Client: What is the starting design, and how does it sit on its target?

Consultant: It is a 90-residue minibinder against the bleomycin resistance protein from Pseudomonadota.

Target: MAIKRIVSNIQAFDLTLAQTFYADFLGMDLVMDHGWIKTYANYEMMHPQISIASQGGNSTVVPDFSIEVDNVDELYHQAVKLNLIITYALTQEEWGVKRFYVKDPFGKIINILQHIES

Starting binder: GRGVVIRPATRRQVERMLWILRQAQRLGKEHPEGESEAMLSFLRKLADRFGRYSREADEIYDELERMEEVSFDEYMEFLRRLERAVERLR

In silico complex, binder last:
């Protein structure tokens, strides 16, 4: 018996706001649209996981989601260009990630991070 | 659609298209109560996108354009038809 998948759900009134952030900005694919629910996903393999935290690190709030990417600098520049709400500026953290926080259209705080290999 | 020149797809593009279609089928079974207009619109978007690489998917797009609604069973069958079309690109 195994936990095969974990899906985060975001409550929203206007689902049309999702495309500009999850598809256009993050590059995710829309993989289901039933009208009352839309699912965006990316073609990458990951093991199911959930984090429980009392802090976000370096005096930051706990984000609603963490999204690991391979182009954090490019995404940060795009976020600035698009006037997205950045709540924690792009920072190289002492524990080996480079990251920033951005709000999605539904008010969720997204930790966008890249592992920096040594 | 009409007059679209079919382009070759890379291996990565084909695998991504197949993955999208397999996720759609899996998620469709999890949420069977889809609204007809949304499901039809989603099918059209997939068929339009994949129709740039697959004549069969382009023909499915033309079929979808003539429909006004789709039942859940039809929706799932169209997803399977699109998957078969994209599989032939491998």
């Amino acid at each position: 018996m195994a936990i095969k998948r974990i899906v985060s759900n975001i409550q929203a009134f206007d689902l049309t706001l999702a495309q500009t952030f999850y598809a256009d900005f993050l590059g995710m694919d829309l993989v289901m649209d039933h009208g009352w629910i839309k699912t965006y996903a990316n073609y990458e393999m990951m093991h199911p996981q959930i984090s429980i935290a009392s802090q976000g690190g370096n005096s930051t709030v706990v984000p609603d989601f963490s999204i690991e990417v391979d182009n954090v600098d490019e995404l940060y520049h795009q976020a600035v260009k698009l006037n997205l709400i950045i709540t924690y500026a792009l920072t190289q953290e002492e524990w080996g990630v480079k990251r920033f926080y951005v709000k999605d259209p539904f008010g969720k705080i997204i930790n966008i991070l890249q592992h920096i290999e040594s | 659609g009409r007059g679209v020149v079919i382009r070759p797809a890379t291996r990565r593009q084909v695998e991504r298209m197949l993955w999208i279609l397999r996720q759609a089928q899996r998620l469709g079974k999890e949420h069977p109560e889809g609204e007809s207009e949304a499901m039809l619109s989603f099918l059209r978007k997939l068929a339009d996108r994949f129709g740039r690489y697959s004549r069969e998917a382009d023909e499915i797009y033309d079929e979808l354009e003539r429909m006004e609604e789709v039942s859940f069973d039809e929706y799932m069958e169209f997803l399977r038809r699109l998957e078969r079309a994209v599989e032939r690109l491998r």

Its first two helices cover the target strand from Asp29 to Asp33, with helix 1 reaching target Tyr43. The loop between them meets the target's His34 to Ile37. All structures and binding effects here are computed, with no experimental test.

Client: What does E15S+E33N do?

Consultant: It is predicted to bind far worse, with no reliable pose. Binder Glu15 originally rests on target Tyr43, and Glu33 has a backbone hydrogen bond with target Trp36. Shortening either might weaken its site.

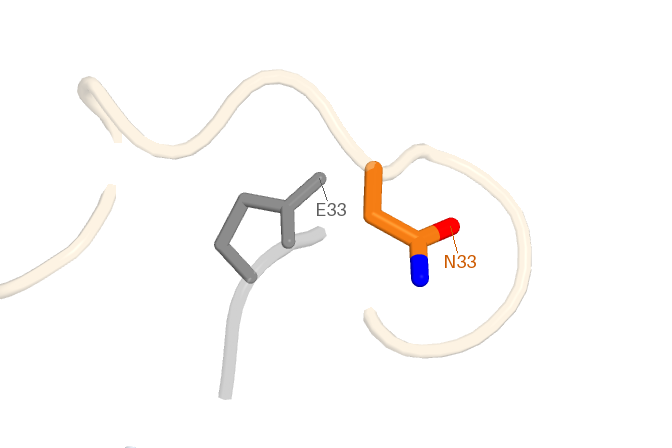
E33N overlaid on the earlier pose, with the old side chain gray, the new orange, and no target residues (blue in close-ups) near enough to draw. These views use one predicted model apiece and draw its polar contacts as dashes; the text goes by what most predictions agree on, which may be fewer bonds.

Client: And V4R+H31N?

Consultant: Predicted binding is about unchanged, so the baseline stays. Binder position 4 has no lasting contact either way. Asn31 reproduces histidine's contacts with target Met32, His34, Trp36 and Ile37, suggesting a compact polar residue suffices.

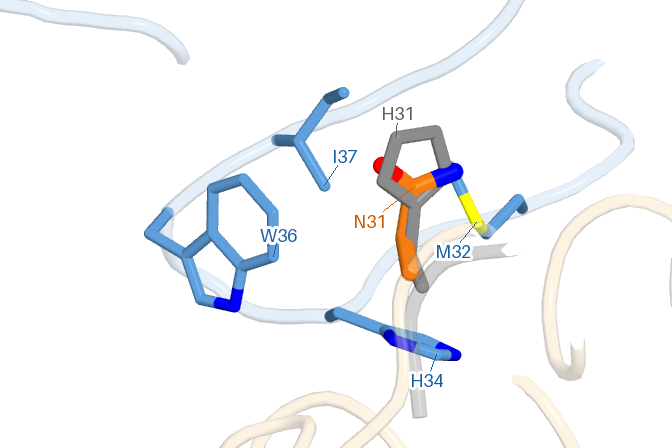
H31N with target Met32, His34, Trp36 and Ile37.

Client: What about E33Q+M39A?

Consultant: This design is predicted to bind much worse and has no dependable placement. Alanine removes most of the side chain that lies against target His34, while glutamine neutralizes the binder residue beside target Trp36. Either could matter.

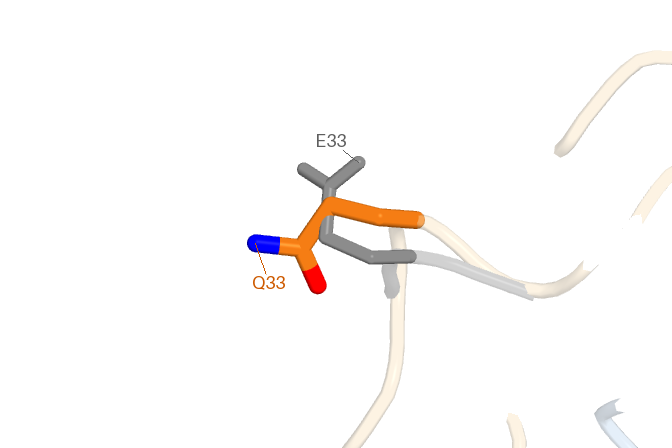
E33Q overlaid on the earlier pose, with no target residue in range.

Client: How does W19F+A24S fare?

Consultant: It is predicted to bind better and becomes the baseline. The binder's Phe19 covers target Ala41, Asn42 and Tyr43 as tryptophan does. Where alanine only grazes target Val31, Ser24 hydrogen-bonds to its backbone, and binder Tyr75 now meets target His34. The new bond plausibly helps, though neither substitution is isolated.

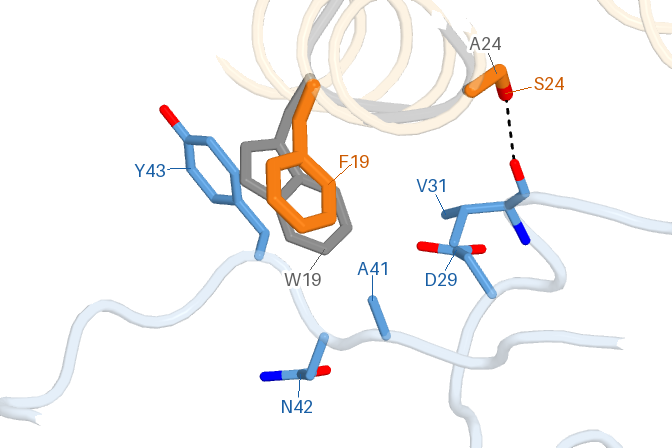
W19F+A24S with target Asp29, Val31, Ala41, Asn42 and Tyr43.

Client: And R12K+E15K?

Consultant: The prediction hardly moves, and the baseline stands. Binder Arg12's salt bridge to target Glu44 disappears, as does Glu15's contact with target Tyr43. Neither lysine replaces them, so these contacts look dispensable here.

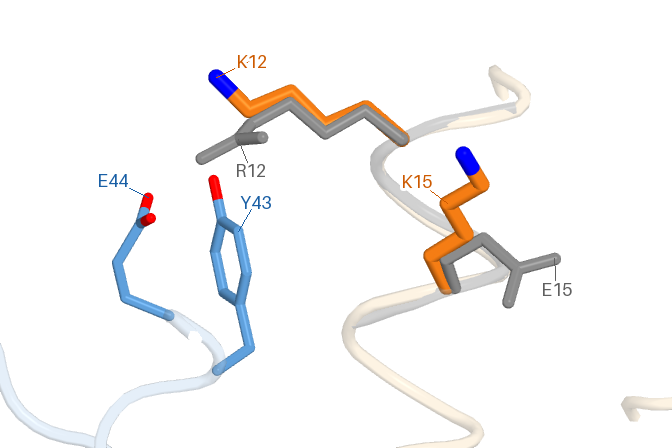
R12K+E15K with target Tyr43 and Glu44.

Client: What happens with S24D+Y75F?

Consultant: The design is predicted to bind far worse, without a trustworthy pose. Aspartate cannot donate a hydrogen bond as serine can, and may put a charge against the target's Val31 backbone. Binder position 75 also loses its hydroxyl near target His34.

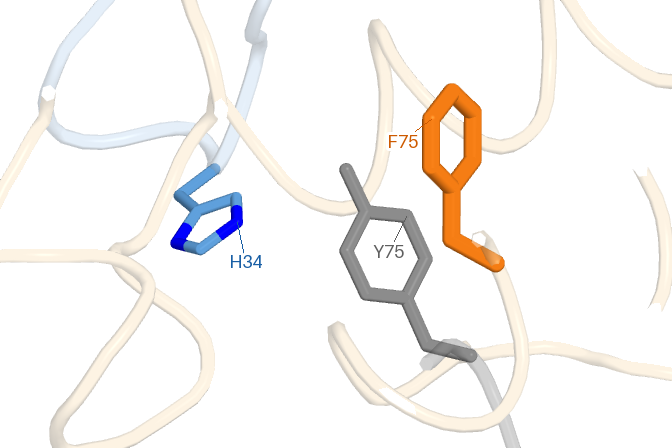
Y75F overlaid on the earlier pose, with target His34.

Client: And R26K+G34L?

Consultant: Much worse binding is predicted, with placement uncertain. Lysine retains the binder's positive charge near target Arg5. Binder Gly34 skims target His34 and Trp36, so leucine might crowd them or restrict the loop's backbone.

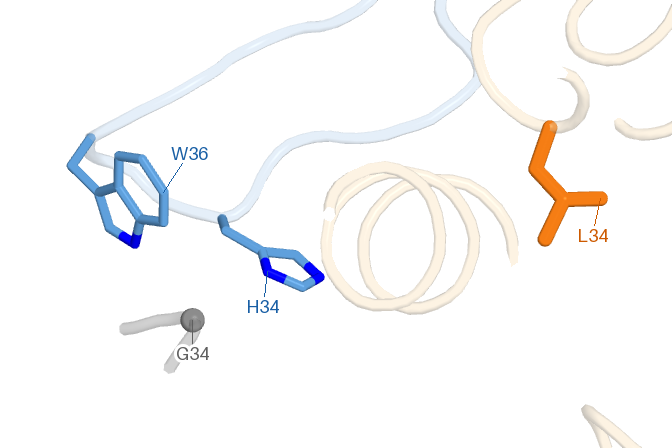
G34L overlaid on the earlier pose, with target His34 and Trp36.

Client: What does Q23L+K45Y do?

Consultant: This one is predicted to bind better and is carried forward. Leu23 replaces a polar contact on target Val31 with a hydrophobic one, and Tyr45 reaches target Leu30, where lysine has no lasting contact. Both plausibly bury more nonpolar surface. The binder loop also shifts: Pro32 engages target His34 and Trp36, while His31 releases target His34 and Ile37. Binder Met39 leaves His34 too.

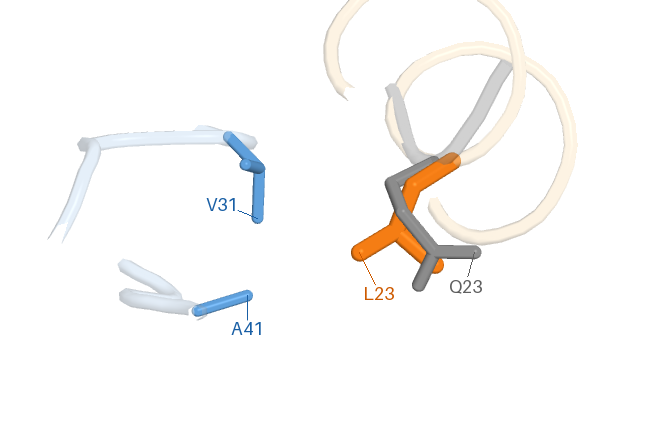
Q23L with target Val31 and Ala41.

Client: How about E35Q+F42W?

Consultant: It is predicted to bind far worse, and no convincing pose emerges. Binder Phe42 lies across target Leu30 to Asp33, where tryptophan may be too bulky. Glu35 bonds to target His34 through its backbone, which glutamine could also do, making the larger ring the likelier cause.

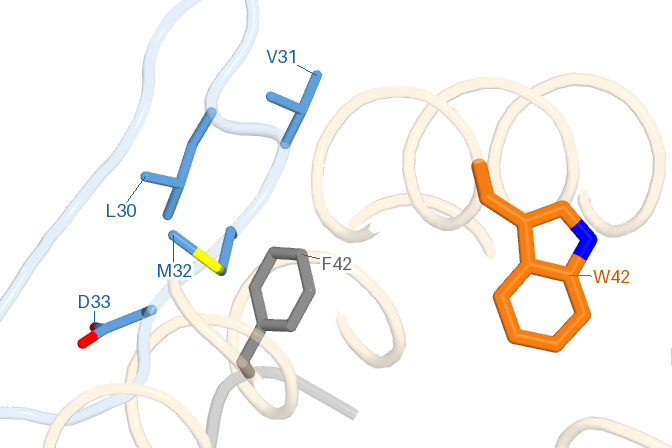
F42W overlaid on the earlier pose, with target Leu30, Val31, Met32 and Asp33.

Client: And E15N+L27M?

Consultant: Here the binder is predicted to bind much worse. Asn15 loses target Tyr43, Met27 loses leucine's hold on target Val31, Met32 and Thr39, and binder Pro32 disengages. Branched leucine may fit this patch better than flexible methionine, though the substitutions come together.

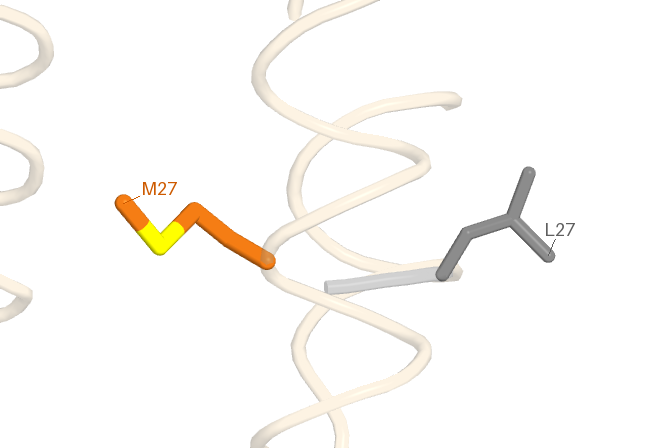
L27M with the old binder overlaid on the new pose, and no target residue in range.

Client: What about H31M+Y75Q?

Consultant: Predicted binding is far worse, and the pose is unreliable. Binder His31 sits against target Met32 and Trp36, where methionine may lack the compact polarity of histidine or asparagine. Tyr75 only brushes target His34, but its ring might support the binder's fold.

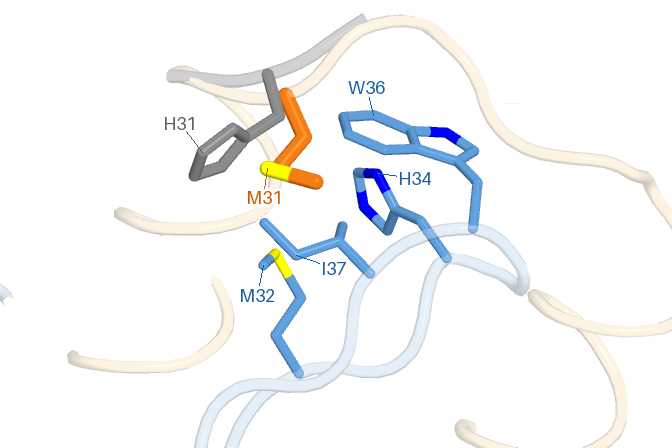
H31M overlaid on the earlier pose, with target Met32, His34, Trp36 and Ile37.

Client: And E15M+Y75L?

Consultant: The pair is predicted to bind much worse, with no settled placement. It removes a charge beside target Tyr43 and an aromatic ring near target His34. These modest contacts do not explain so large a drop.

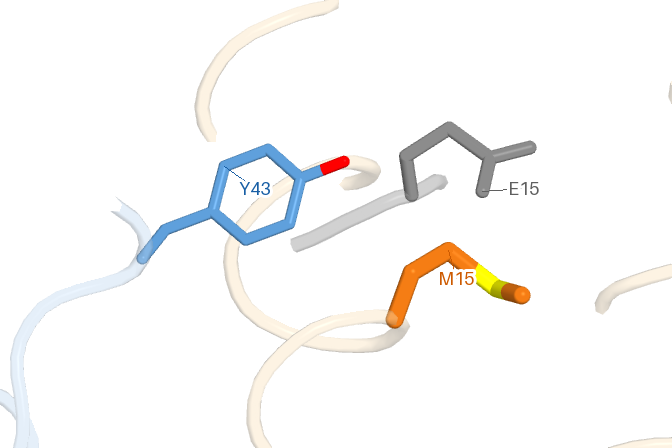
E15M overlaid on the earlier pose, with target Tyr43.

Client: What does E15K+Y75F give?

Consultant: A design predicted to bind far worse, again lacking a credible pose. Lys15, replacing the glutamate on target Tyr43, is tolerated in R12K+E15K. That casts suspicion on losing binder Tyr75's hydroxyl, although the baseline differs.

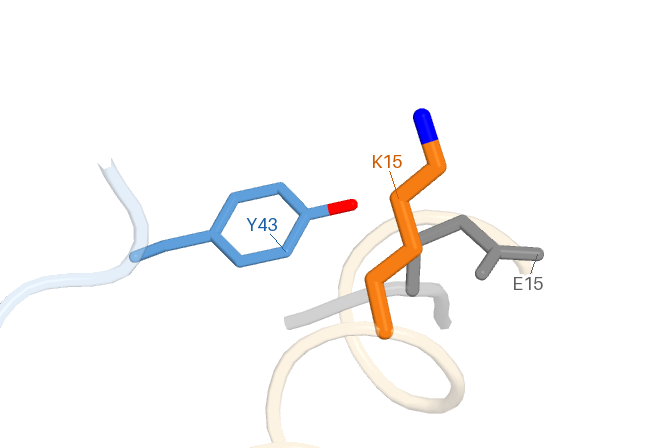
E15K overlaid on the earlier pose, with target Tyr43.

Client: And F19W+E30D?

Consultant: It is predicted to bind worse. Trp19 adds target Asp29 and Val31 to phenylalanine's contacts, and Asp30 keeps the salt bridge to target Arg5. Binder His31 regains target Ile37, while Glu15 loses target Tyr43. The cause is unclear, but touching more residues need not mean a better fit.

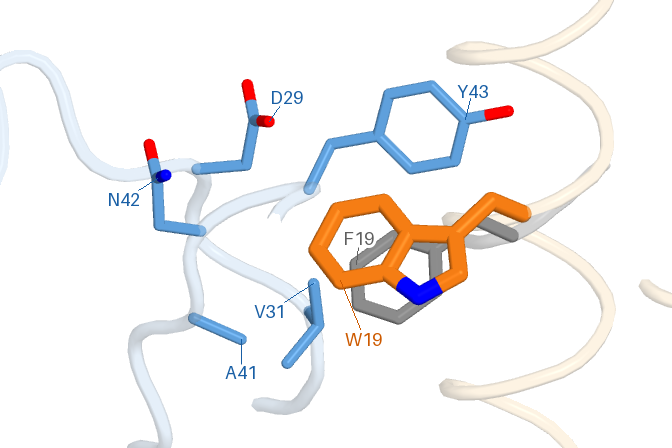
F19W with target Asp29, Val31, Ala41, Asn42 and Tyr43.

Client: How does K29L+E35K fare?

Consultant: Better binding is predicted, so it becomes the baseline. Binder position 29 stays out of steady contact. Lys35 keeps the backbone bond to target His34 but drops glutamate's contact with target Gly35. Binder His31 regains target Ile37, and Tyr75 settles on target His34 as Pro32 loses its bond there. Any benefit may come indirectly, through loop shape or charge.

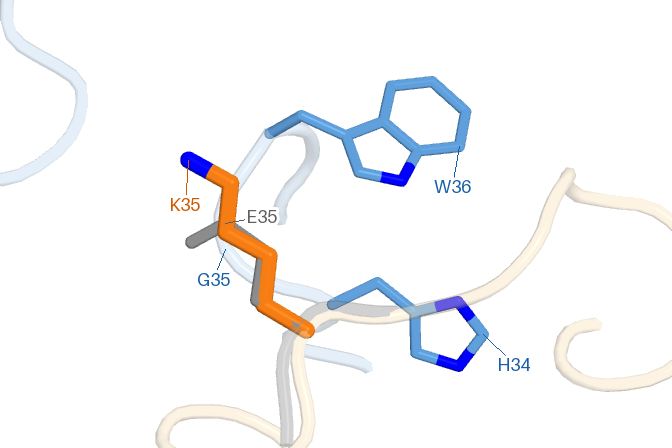
E35K with target His34, Gly35 and Trp36.

Client: And F19L+H31K?

Consultant: This is predicted to bind far worse. Leu19 keeps target Tyr43 but loses Ala41 and Asn42, perhaps for lack of a broad ring. Lys31 gives up histidine's contacts with target Met32, Trp36 and Ile37, a largely nonpolar patch likely unsuited to a charge. Binder Tyr75 also leaves target His34.

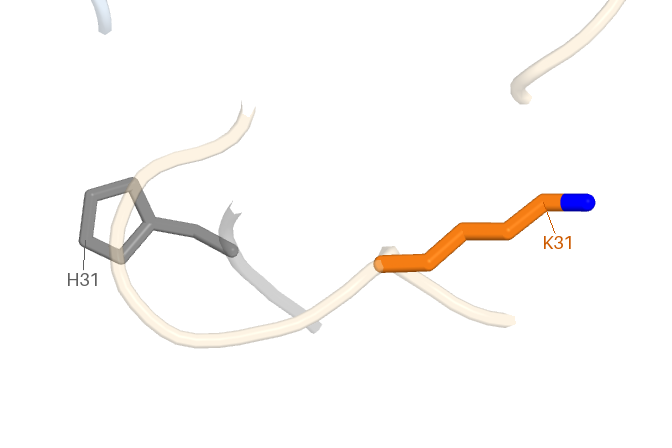
H31K with the old binder overlaid on the new pose, and no target residue in range.

Client: Which design comes out best?

Consultant: The one carrying W19F+Q23L+A24S+K29L+E35K+K45Y, which is predicted to bind far better than the start, with a confidently modeled interface.

Final binder: GRGVVIRPATRRQVERMLFILRLSQRLGLEHPEGKSEAMLSFLRYLADRFGRYSREADEIYDELERMEEVSFDEYMEFLRRLERAVERLR

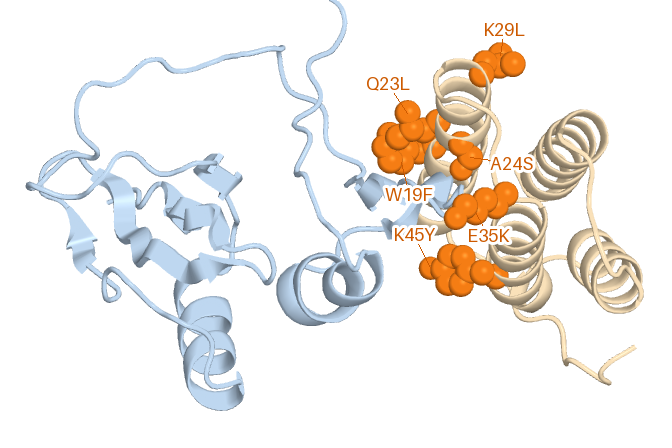
The final complex, with the target pale blue, the binder pale orange and substituted side chains as orange spheres.

Client: So what does this target want?

Consultant: The predictions favor hydrophobic cover over target Leu30 to Met32, supplied by binder Ile20, Leu23, Leu27, Phe42 and Tyr45, with Ser24 bonding to the target's Val31 backbone. They favor an aromatic at binder position 19, preferably phenylalanine, against target Ala41 to Tyr43. Around target His34 and Trp36, they favor histidine or asparagine at binder position 31, along with Glu33, Gly34, Met39 and Tyr75. Salt bridges flank this core, from binder Arg16 and Arg49 to target Asp29 and from binder Glu30 to target Arg5.

On the binder, they argue against extra bulk at 34 or 42, a charge at 24 or 31, methionine at 27 or 31, and replacing Tyr75. Because substitutions come in pairs, each of these preferences remains an inference.